The target is a trehalose-phosphatase from Gammaproteobacteria, possibly a single domain of it.

Target sequence: TALRDEIAAELTSALEALPGCEMESKEMAFALNYRQAPQQQSAVLELAQRIVQRYQLLALQLGKCVVEIKPRGVNKGEEITAFMQEAPFA

Starting nanobody binder, numbered sequentially along the chain: QVQLAETGGGLVQPGGARTLSCAASESLDNLVRAGWYRQAPGKPRELVAEIKSDGTTKYGDSLKGRFTISRDNAANTVNLQMNNLAPEDTALYYCNALFREDGEMFAYWGQGTQVTVSS

Backbone model:
Amino acid sequence: TALRDEIAAELTSALEALPGCEMESKEMAFALNYRQAPQQQSAVLELAQRIVQRYQLLALQLGKCVVEIKPRGVNKGEEITAFMQEAPFA
Amino acid sequence: QVQLAETGGGLVQPGGARTLSCAASESLDNLVRAGWYRQAPGKPRELVAEIKSDGTTKYGDSLKGRFTISRDNAANTVNLQMNNLAPEDTALYYCNALFREDGEMFAYWGQGTQVTVSS
């Protein structure tokens, strides 16, 4: 979707300032991997938190050296189009 | 599912003070960070104040030390003390909070409370 593309571009741009961190655009998530740069953990987490703050129908999933940005309820076996959600401030 | 309710808005005279309160429907034990934001007509939303779970605070650049954010775990509230209010502070004030739940983090926004400083 256009919103998903916009978020992906924002993450790609932000990660240019964080050497060693990679973004993977999955079908229903963005994964921010910092395994090659563990010192970037706080910066990656801060970036992901700002995204979900802006897009309240998204959530973060924390993993080992990775933070996933995903729609709320993805792990409940239901596909939703959260990236098309109305923002409370739009 | 956390709900946030803002109170404390209203009309205030220049130089006056106000305390805004953001009541969470659940305990703040799992709070990662919370903050107050504001948006005046025709302007982008801006950070007013933020408090993290470790007590670290951050304030918007233009507030000149007039605002103080705090949290009250017993009351499940995140509060914004505003002093020496001016017409430029007129805005819709929103509470935002990020909570940790079972390995996930979720952000929540309140509906906003209007603060109007008479000119």

Every structure and binding outcome here is a computed prediction, and none has been measured experimentally.

## Positions 104 and 106

Problem: What happens when the binder's CDR3 takes the swaps E104T and F106D?

Solution: The pair is predicted to be very harmful. In the starting design, our first reference, Glu104 forms a salt bridge with target Lys70, and Phe106 rests on target Ala59 and Arg72. The mutant cannot be placed reliably on the target. Losing the charge pair, the ring or both could be responsible.

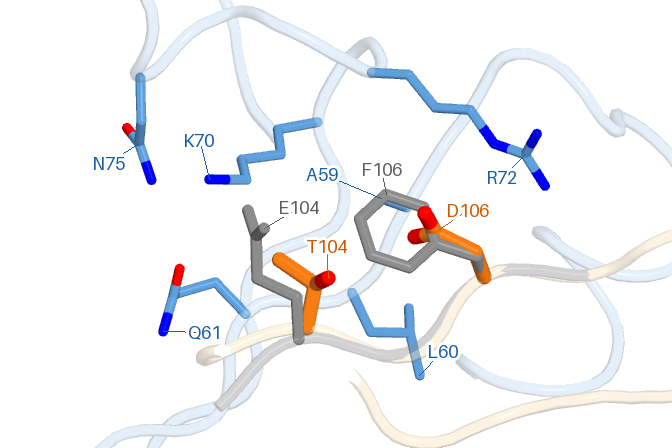
E104T and F106D overlaid on the earlier pose near target Ala59, Lys70 and Arg72, with old side chains gray, new ones orange and target residues blue. Each close-up shows one of several predicted models, with close polar atoms joined by dashes; the text follows the consensus of the predictions, so the two can differ.

## Positions 106 and 108

Problem: How does the binder fare with F106G and Y108W in CDR3?

Solution: This mutant is predicted to be harmless but no improvement, so the reference stays. Gly106 only grazes target Ala59 and Arg72, and binder Gly103 loses its hydrogen bonds to target Gln61 and Leu62. However, Trp108 lies against Arg72, which Tyr108 hardly reached, and binder Glu104 now meets Ala59. These gains may offset the losses.

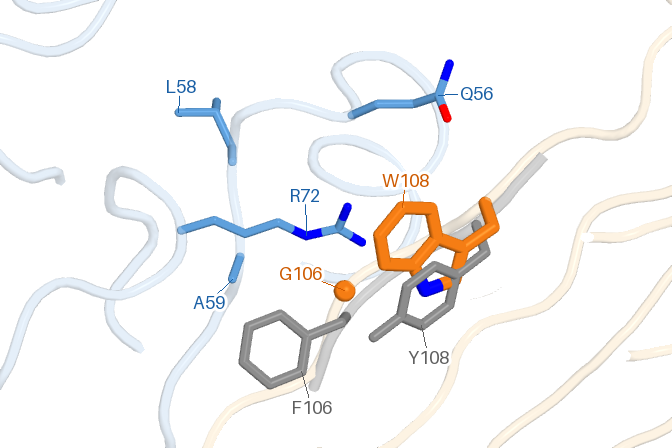
F106G and Y108W beside target Ala59 and Arg72.

## Position 96

Problem: What does N96V do at the base of CDR3?

Solution: The swap is predicted to be harmful. Binder Asn96 both touches and hydrogen-bonds to Gln53 on the target's helix, whereas valine can only touch it. Binder Arg33 picks up a hydrogen bond to Gln53, but binder Arg45 comes near the like-charged target Arg54. The loss of the well-placed amide probably contributes to the decline.

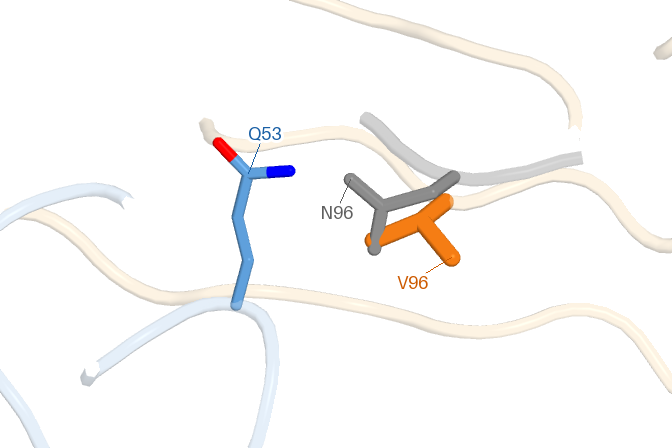
N96V next to target Gln53.

## Positions 33 and 107

Problem: What follows from combining R33F in CDR1 with A107G in CDR3?

Solution: Together they are predicted to be helpful, and this mutant becomes the reference. Arg33 made a salt bridge with target Glu46 and a hydrogen bond to target Gln49. Phe33 instead lies across target Gln49, Arg50 and Gln53, whose long side chains offer carbon surface that plausibly suits a ring.

Gly107 gives up alanine's contact with target Val52 but keeps the backbone hydrogen bond to target Arg72. At target Gln61, binder Glu104 gains a contact and binder Gly103 loses a hydrogen bond. Neither swap can take the credit alone.

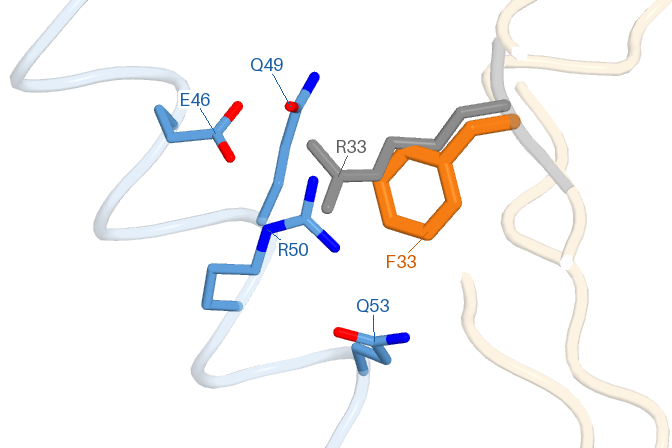
R33F among target Glu46, Gln49, Arg50 and Gln53.

## Position 32

Problem: What is the effect of V32P in CDR1?

Solution: A very harmful effect is predicted. Val32 only brushes target Gln49, and proline makes no lasting contact. The damage shows elsewhere: binder Phe33 leaves target Gln49 and Arg50, and binder Met105 also leaves Gln49. Proline restricts the backbone, so it may disturb how the neighboring ring is presented.

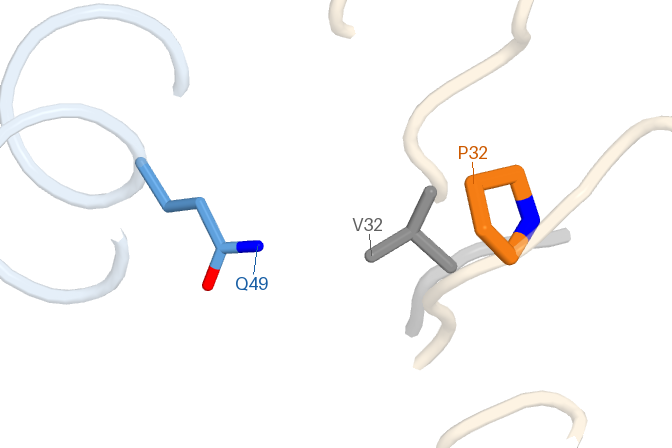
V32P near target Gln49.

## Tyrosine at 33

Problem: How does the binder respond to F33Y, which adds a hydroxyl to the CDR1 ring?

Solution: The addition is predicted to be severely harmful. Phe33 sits on target Gln49, Arg50 and Gln53, but with tyrosine no dependable binding arrangement emerges. The hydroxyl may lack room or a partner, though there are no new contacts to confirm this.

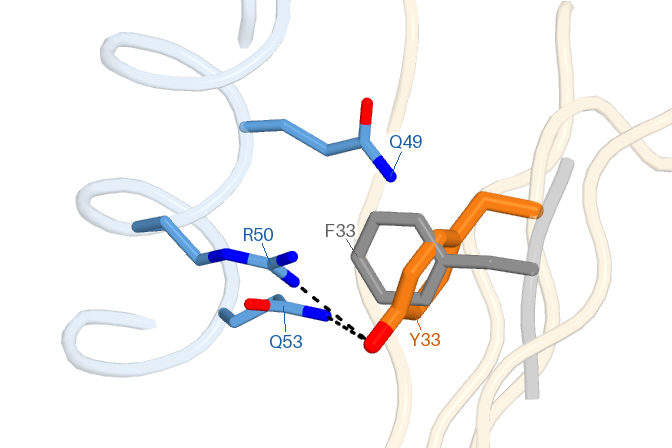
F33Y with target Gln49, Arg50 and Gln53.

## Positions 96 and 107

Problem: What comes of pairing N96R with G107A in CDR3?

Solution: The combination is predicted to be highly harmful. The reference's hydrogen bonds, from Asn96 to target Gln53 and from the Gly107 backbone to target Arg72, give way to an uncertain pose. Alanine was tolerated at 107 in the starting design, so suspicion falls on arginine, a long positive side chain near target Arg50 and Arg54. This mutant does not isolate it, however.

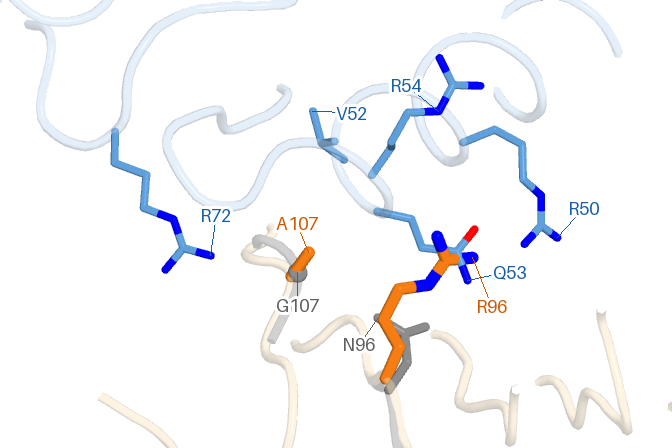
N96R and G107A overlaid on the earlier pose, with target Arg50, Val52, Gln53, Arg54 and Arg72.

## Position 58

Problem: What does K58G in CDR2 do to predicted binding?

Solution: It is predicted to be very harmful. Lys58 sits close to target Arg50, another positive charge, and glycine has no sustained contact with the target. Removing a repulsion would normally help, so the contacts do not explain this result. Glycine might loosen the binder's local structure.

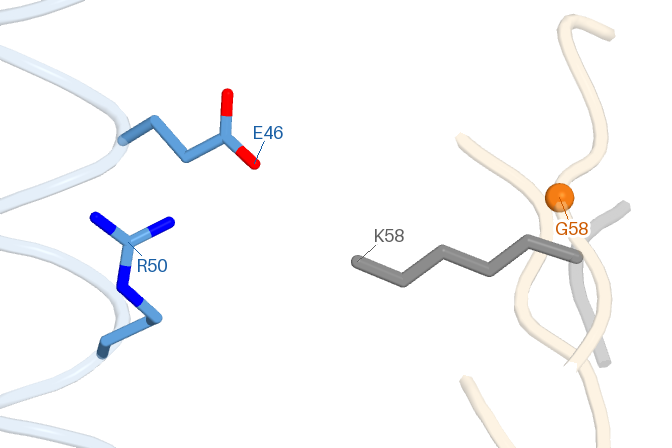
K58G near target Glu46 and Arg50.

## Alanine at 33

Problem: What happens when F33A trims the CDR1 ring to a methyl group?

Solution: The trimming is predicted to be strongly harmful. Alanine is too short to span target Gln49, Arg50 and Gln53 as phenylalanine does, and the binder's placement becomes unreliable. This suggests the reference depends on the ring's coverage of the helix.

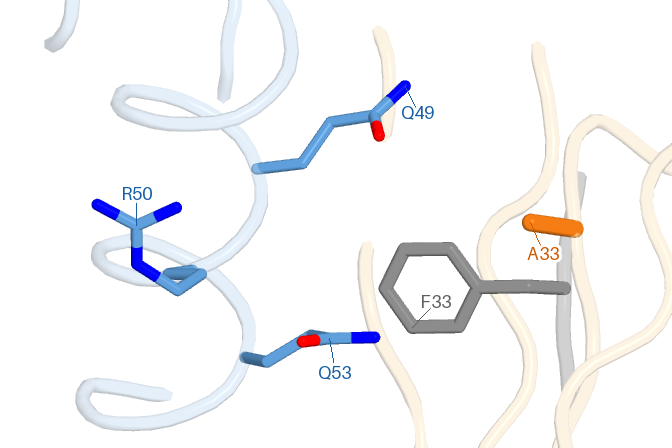
F33A facing target Gln49, Arg50 and Gln53.

## Position 103

Problem: How does G103D in CDR3 compare with the reference?

Solution: This swap is predicted to be helpful and is carried into a new reference. Gly103 pairs backbone to backbone with Leu62 on a target strand. Asp103 preserves that pairing and adds a hydrogen bond to target Gln61. A carboxylate is a good acceptor for a glutamine amide, and aspartate may also steady the loop, being less flexible than glycine.

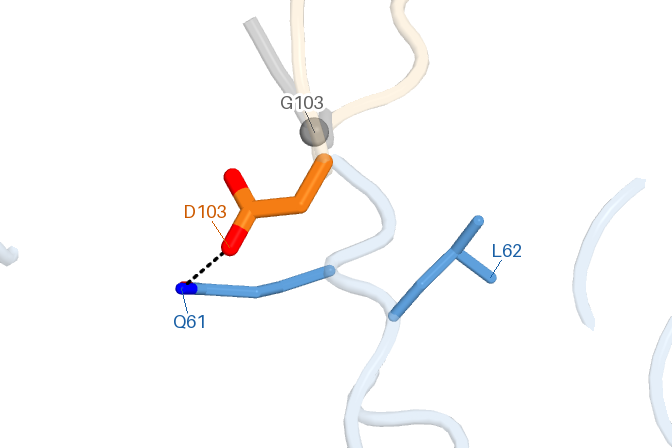
G103D alongside target Gln61 and Leu62.

## Position 108

Problem: What results from Y108G at the end of CDR3?

Solution: The prediction is a very harmful change. Tyr108 leans on target Arg72 in this reference, while Gly108 just skims target Gln53 and Gln56. The binder shifts, so that its Phe33 contact and Glu50 salt bridge with target Arg50 both disappear, and its Lys52 moves away from that arginine too. The ring at 108 seems to help hold the whole binder in position.

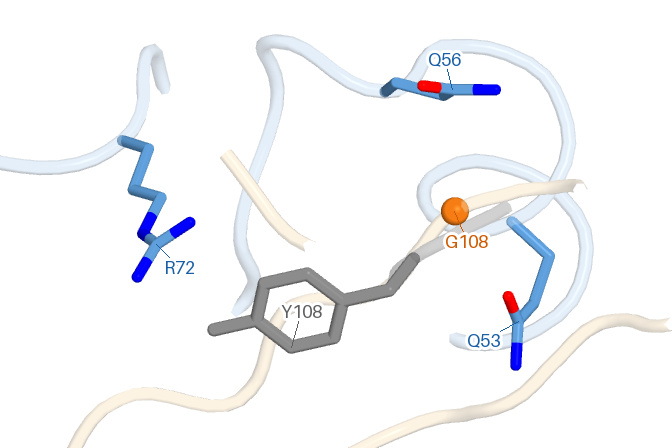
Y108G with target Gln53, Gln56 and Arg72.

## Position 105

Problem: What does the binder make of M105R in CDR3?

Solution: Arginine here is predicted to be harmful. Met105 nestles against target Gln49 and Leu60 and pairs with the Leu60 backbone. Arg105 keeps the Leu60 contacts, reaches target Leu45 and trades close packing on Gln49 for a hydrogen bond. The likely cost is placing a charge among leucines, where nonpolar methionine is more at home.

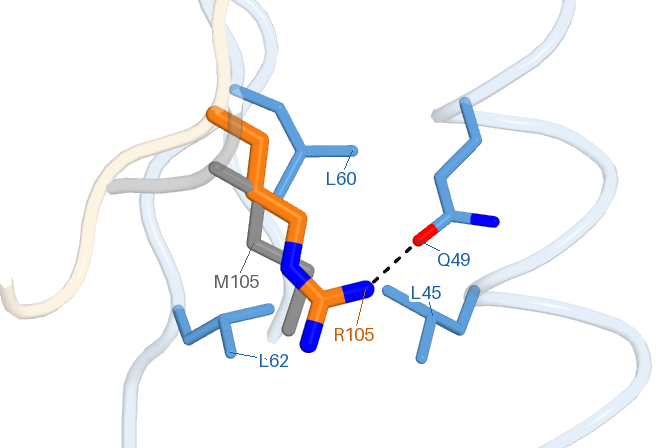
M105R among target Leu45, Gln49, Leu60 and Leu62.

## Positions 96 and 106

Problem: How do N96V and F106V behave together in CDR3?

Solution: They are predicted to be very harmful, leaving no trustworthy model of the complex. The swaps remove Asn96's hydrogen bond to target Gln53 and the Phe106 ring that covers target Ala59 and Arg72. N96V already hurt on its own in an earlier reference. F106V may add to that, with no larger ring at 108 to compensate.

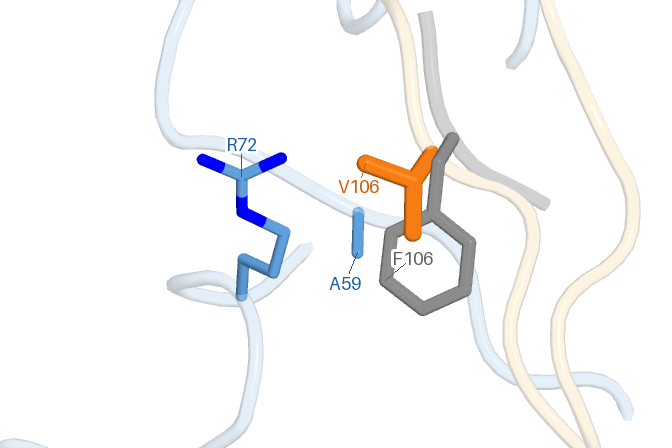
F106V near target Ala59 and Arg72.

## Leucine at 33, alanine at 107

Problem: What is the outcome of F33L in CDR1 with G107A in CDR3?

Solution: This mutant is predicted to be harmful. Leu33 only grazes target Arg50 and Gln53 and misses Gln49, while Ala107 retains the backbone bond to target Arg72. Binder Met105 loses target Gln49, and binder Trp109 loses its hydrogen bond to target Gln56. A new salt bridge from binder Glu101 to target Lys76 does not make up the difference. Leucine's poorer coverage is a plausible cause, but Ala107 may contribute.

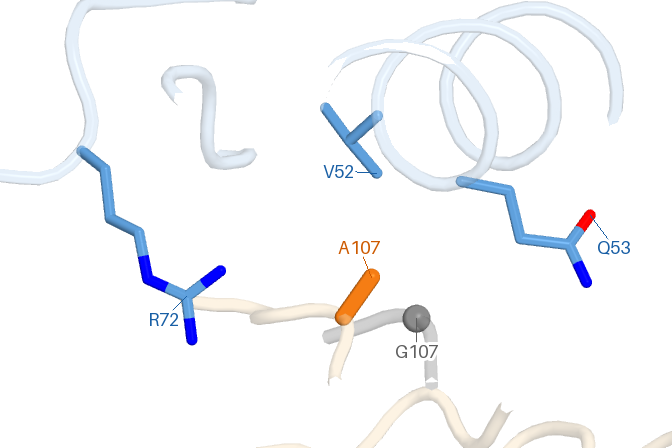
G107A beside target Val52, Gln53 and Arg72.

## Positions 50 and 104

Problem: What happens with E50R in CDR2 and E104D in CDR3?

Solution: The pair is predicted to be severely harmful. In the reference, binder Glu50 forms a salt bridge with target Arg50, and binder Glu104 with target Lys70. The mutant finds no convincing position on the target. E50R would turn attraction into repulsion, and the shorter Asp104 may struggle to reach Lys70, but their effects cannot be separated.

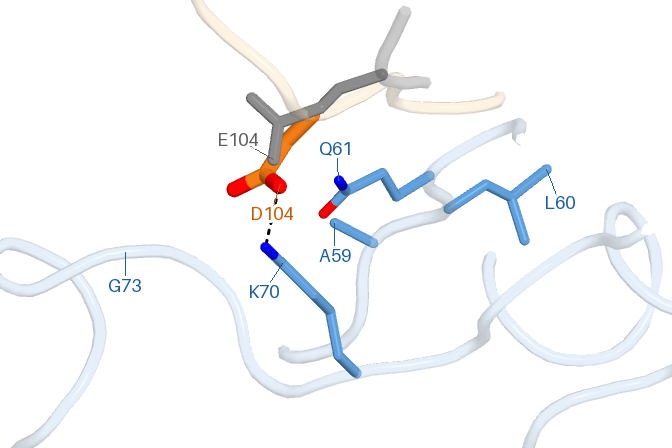
E104D near target Ala59, Gln61 and Lys70.

## Position 56

Problem: Does T56S in CDR2 make a difference?

Solution: It is predicted to be harmless, with about the same result as the reference, and is not kept. Neither threonine nor serine stays in contact with the target, so removing a methyl group here probably leaves the interface undisturbed.

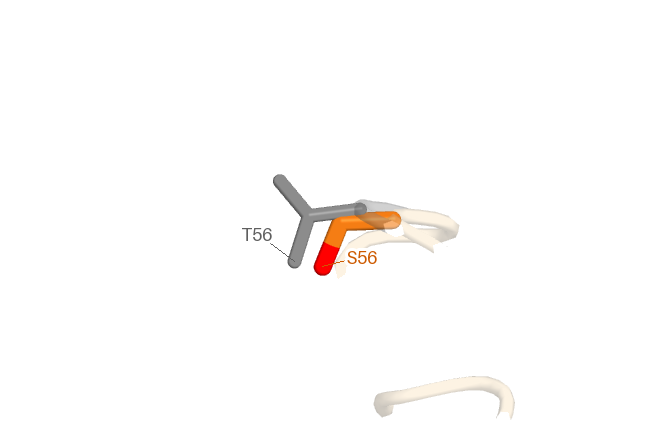
T56S, with no target residue close enough to be drawn.

## Positions 103 and 107

Problem: How does CDR3 respond to D103R together with G107Q?

Solution: These swaps are predicted to be very harmful. In the reference, Asp103 bonds to target Gln61 and Leu62, and the Gly107 backbone to target Arg72. The mutant's binding mode is unresolved. Arginine removes the carboxylate that suited Gln61, and glutamine may crowd a site that accepted glycine and alanine. Either could be the cause.

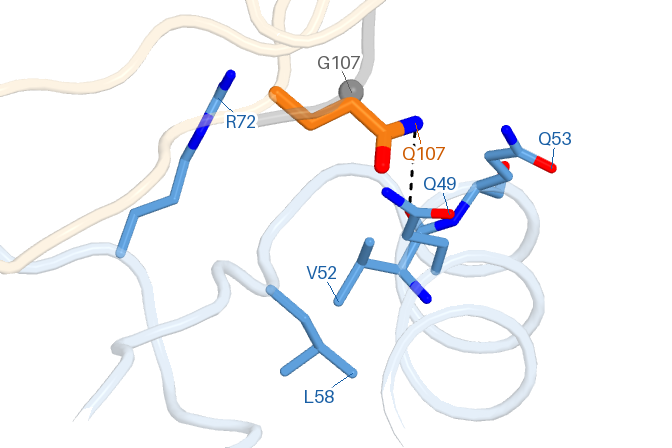
G107Q among target Gln49, Val52, Gln53, Leu58 and Arg72.

## What the target favors

The best design carries R33F, G103D and A107G, and is predicted to bind far better than the start, with a confidently modelled interface.

Final sequence: QVQLAETGGGLVQPGGARTLSCAASESLDNLVFAGWYRQAPGKPRELVAEIKSDGTTKYGDSLKGRFTISRDNAANTVNLQMNNLAPEDTALYYCNALFREDDEMFGYWGQGTQVTVSS

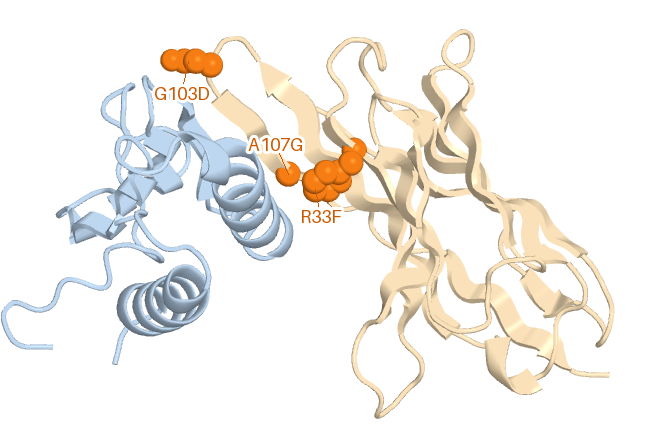
The final complex, with the target pale blue, the binder pale orange and the changed side chains as orange spheres.

Against the target's helix, the predictions favor phenylalanine at binder position 33, covering Gln49, Arg50 and Gln53, and asparagine at 96, hydrogen-bonding to Gln53. Binder Tyr37, Leu98 and Trp109 also meet this helix, and binder Glu50 and Lys52 pair with target Arg50 and Glu46, though none was tested alone.

Along the target's strands, the predictions favor CDR3 backbone pairing with Leu60 and Leu62, supported by aspartate at binder position 103, glutamate at 104 facing target Lys70, and nonpolar methionine at 105. Around target Arg72, they favor a small residue at 107 and aromatic cover from 106 and 108. Losing the ring at 106 was tolerated only alongside Trp108.

In the binder, the predictions argue against tyrosine or smaller side chains at 33, proline at 32, glycine at 58 or 108, valine at 96 and arginine at 105. Arginine at 50, 96 or 103 also looks risky, although each appeared only with another swap.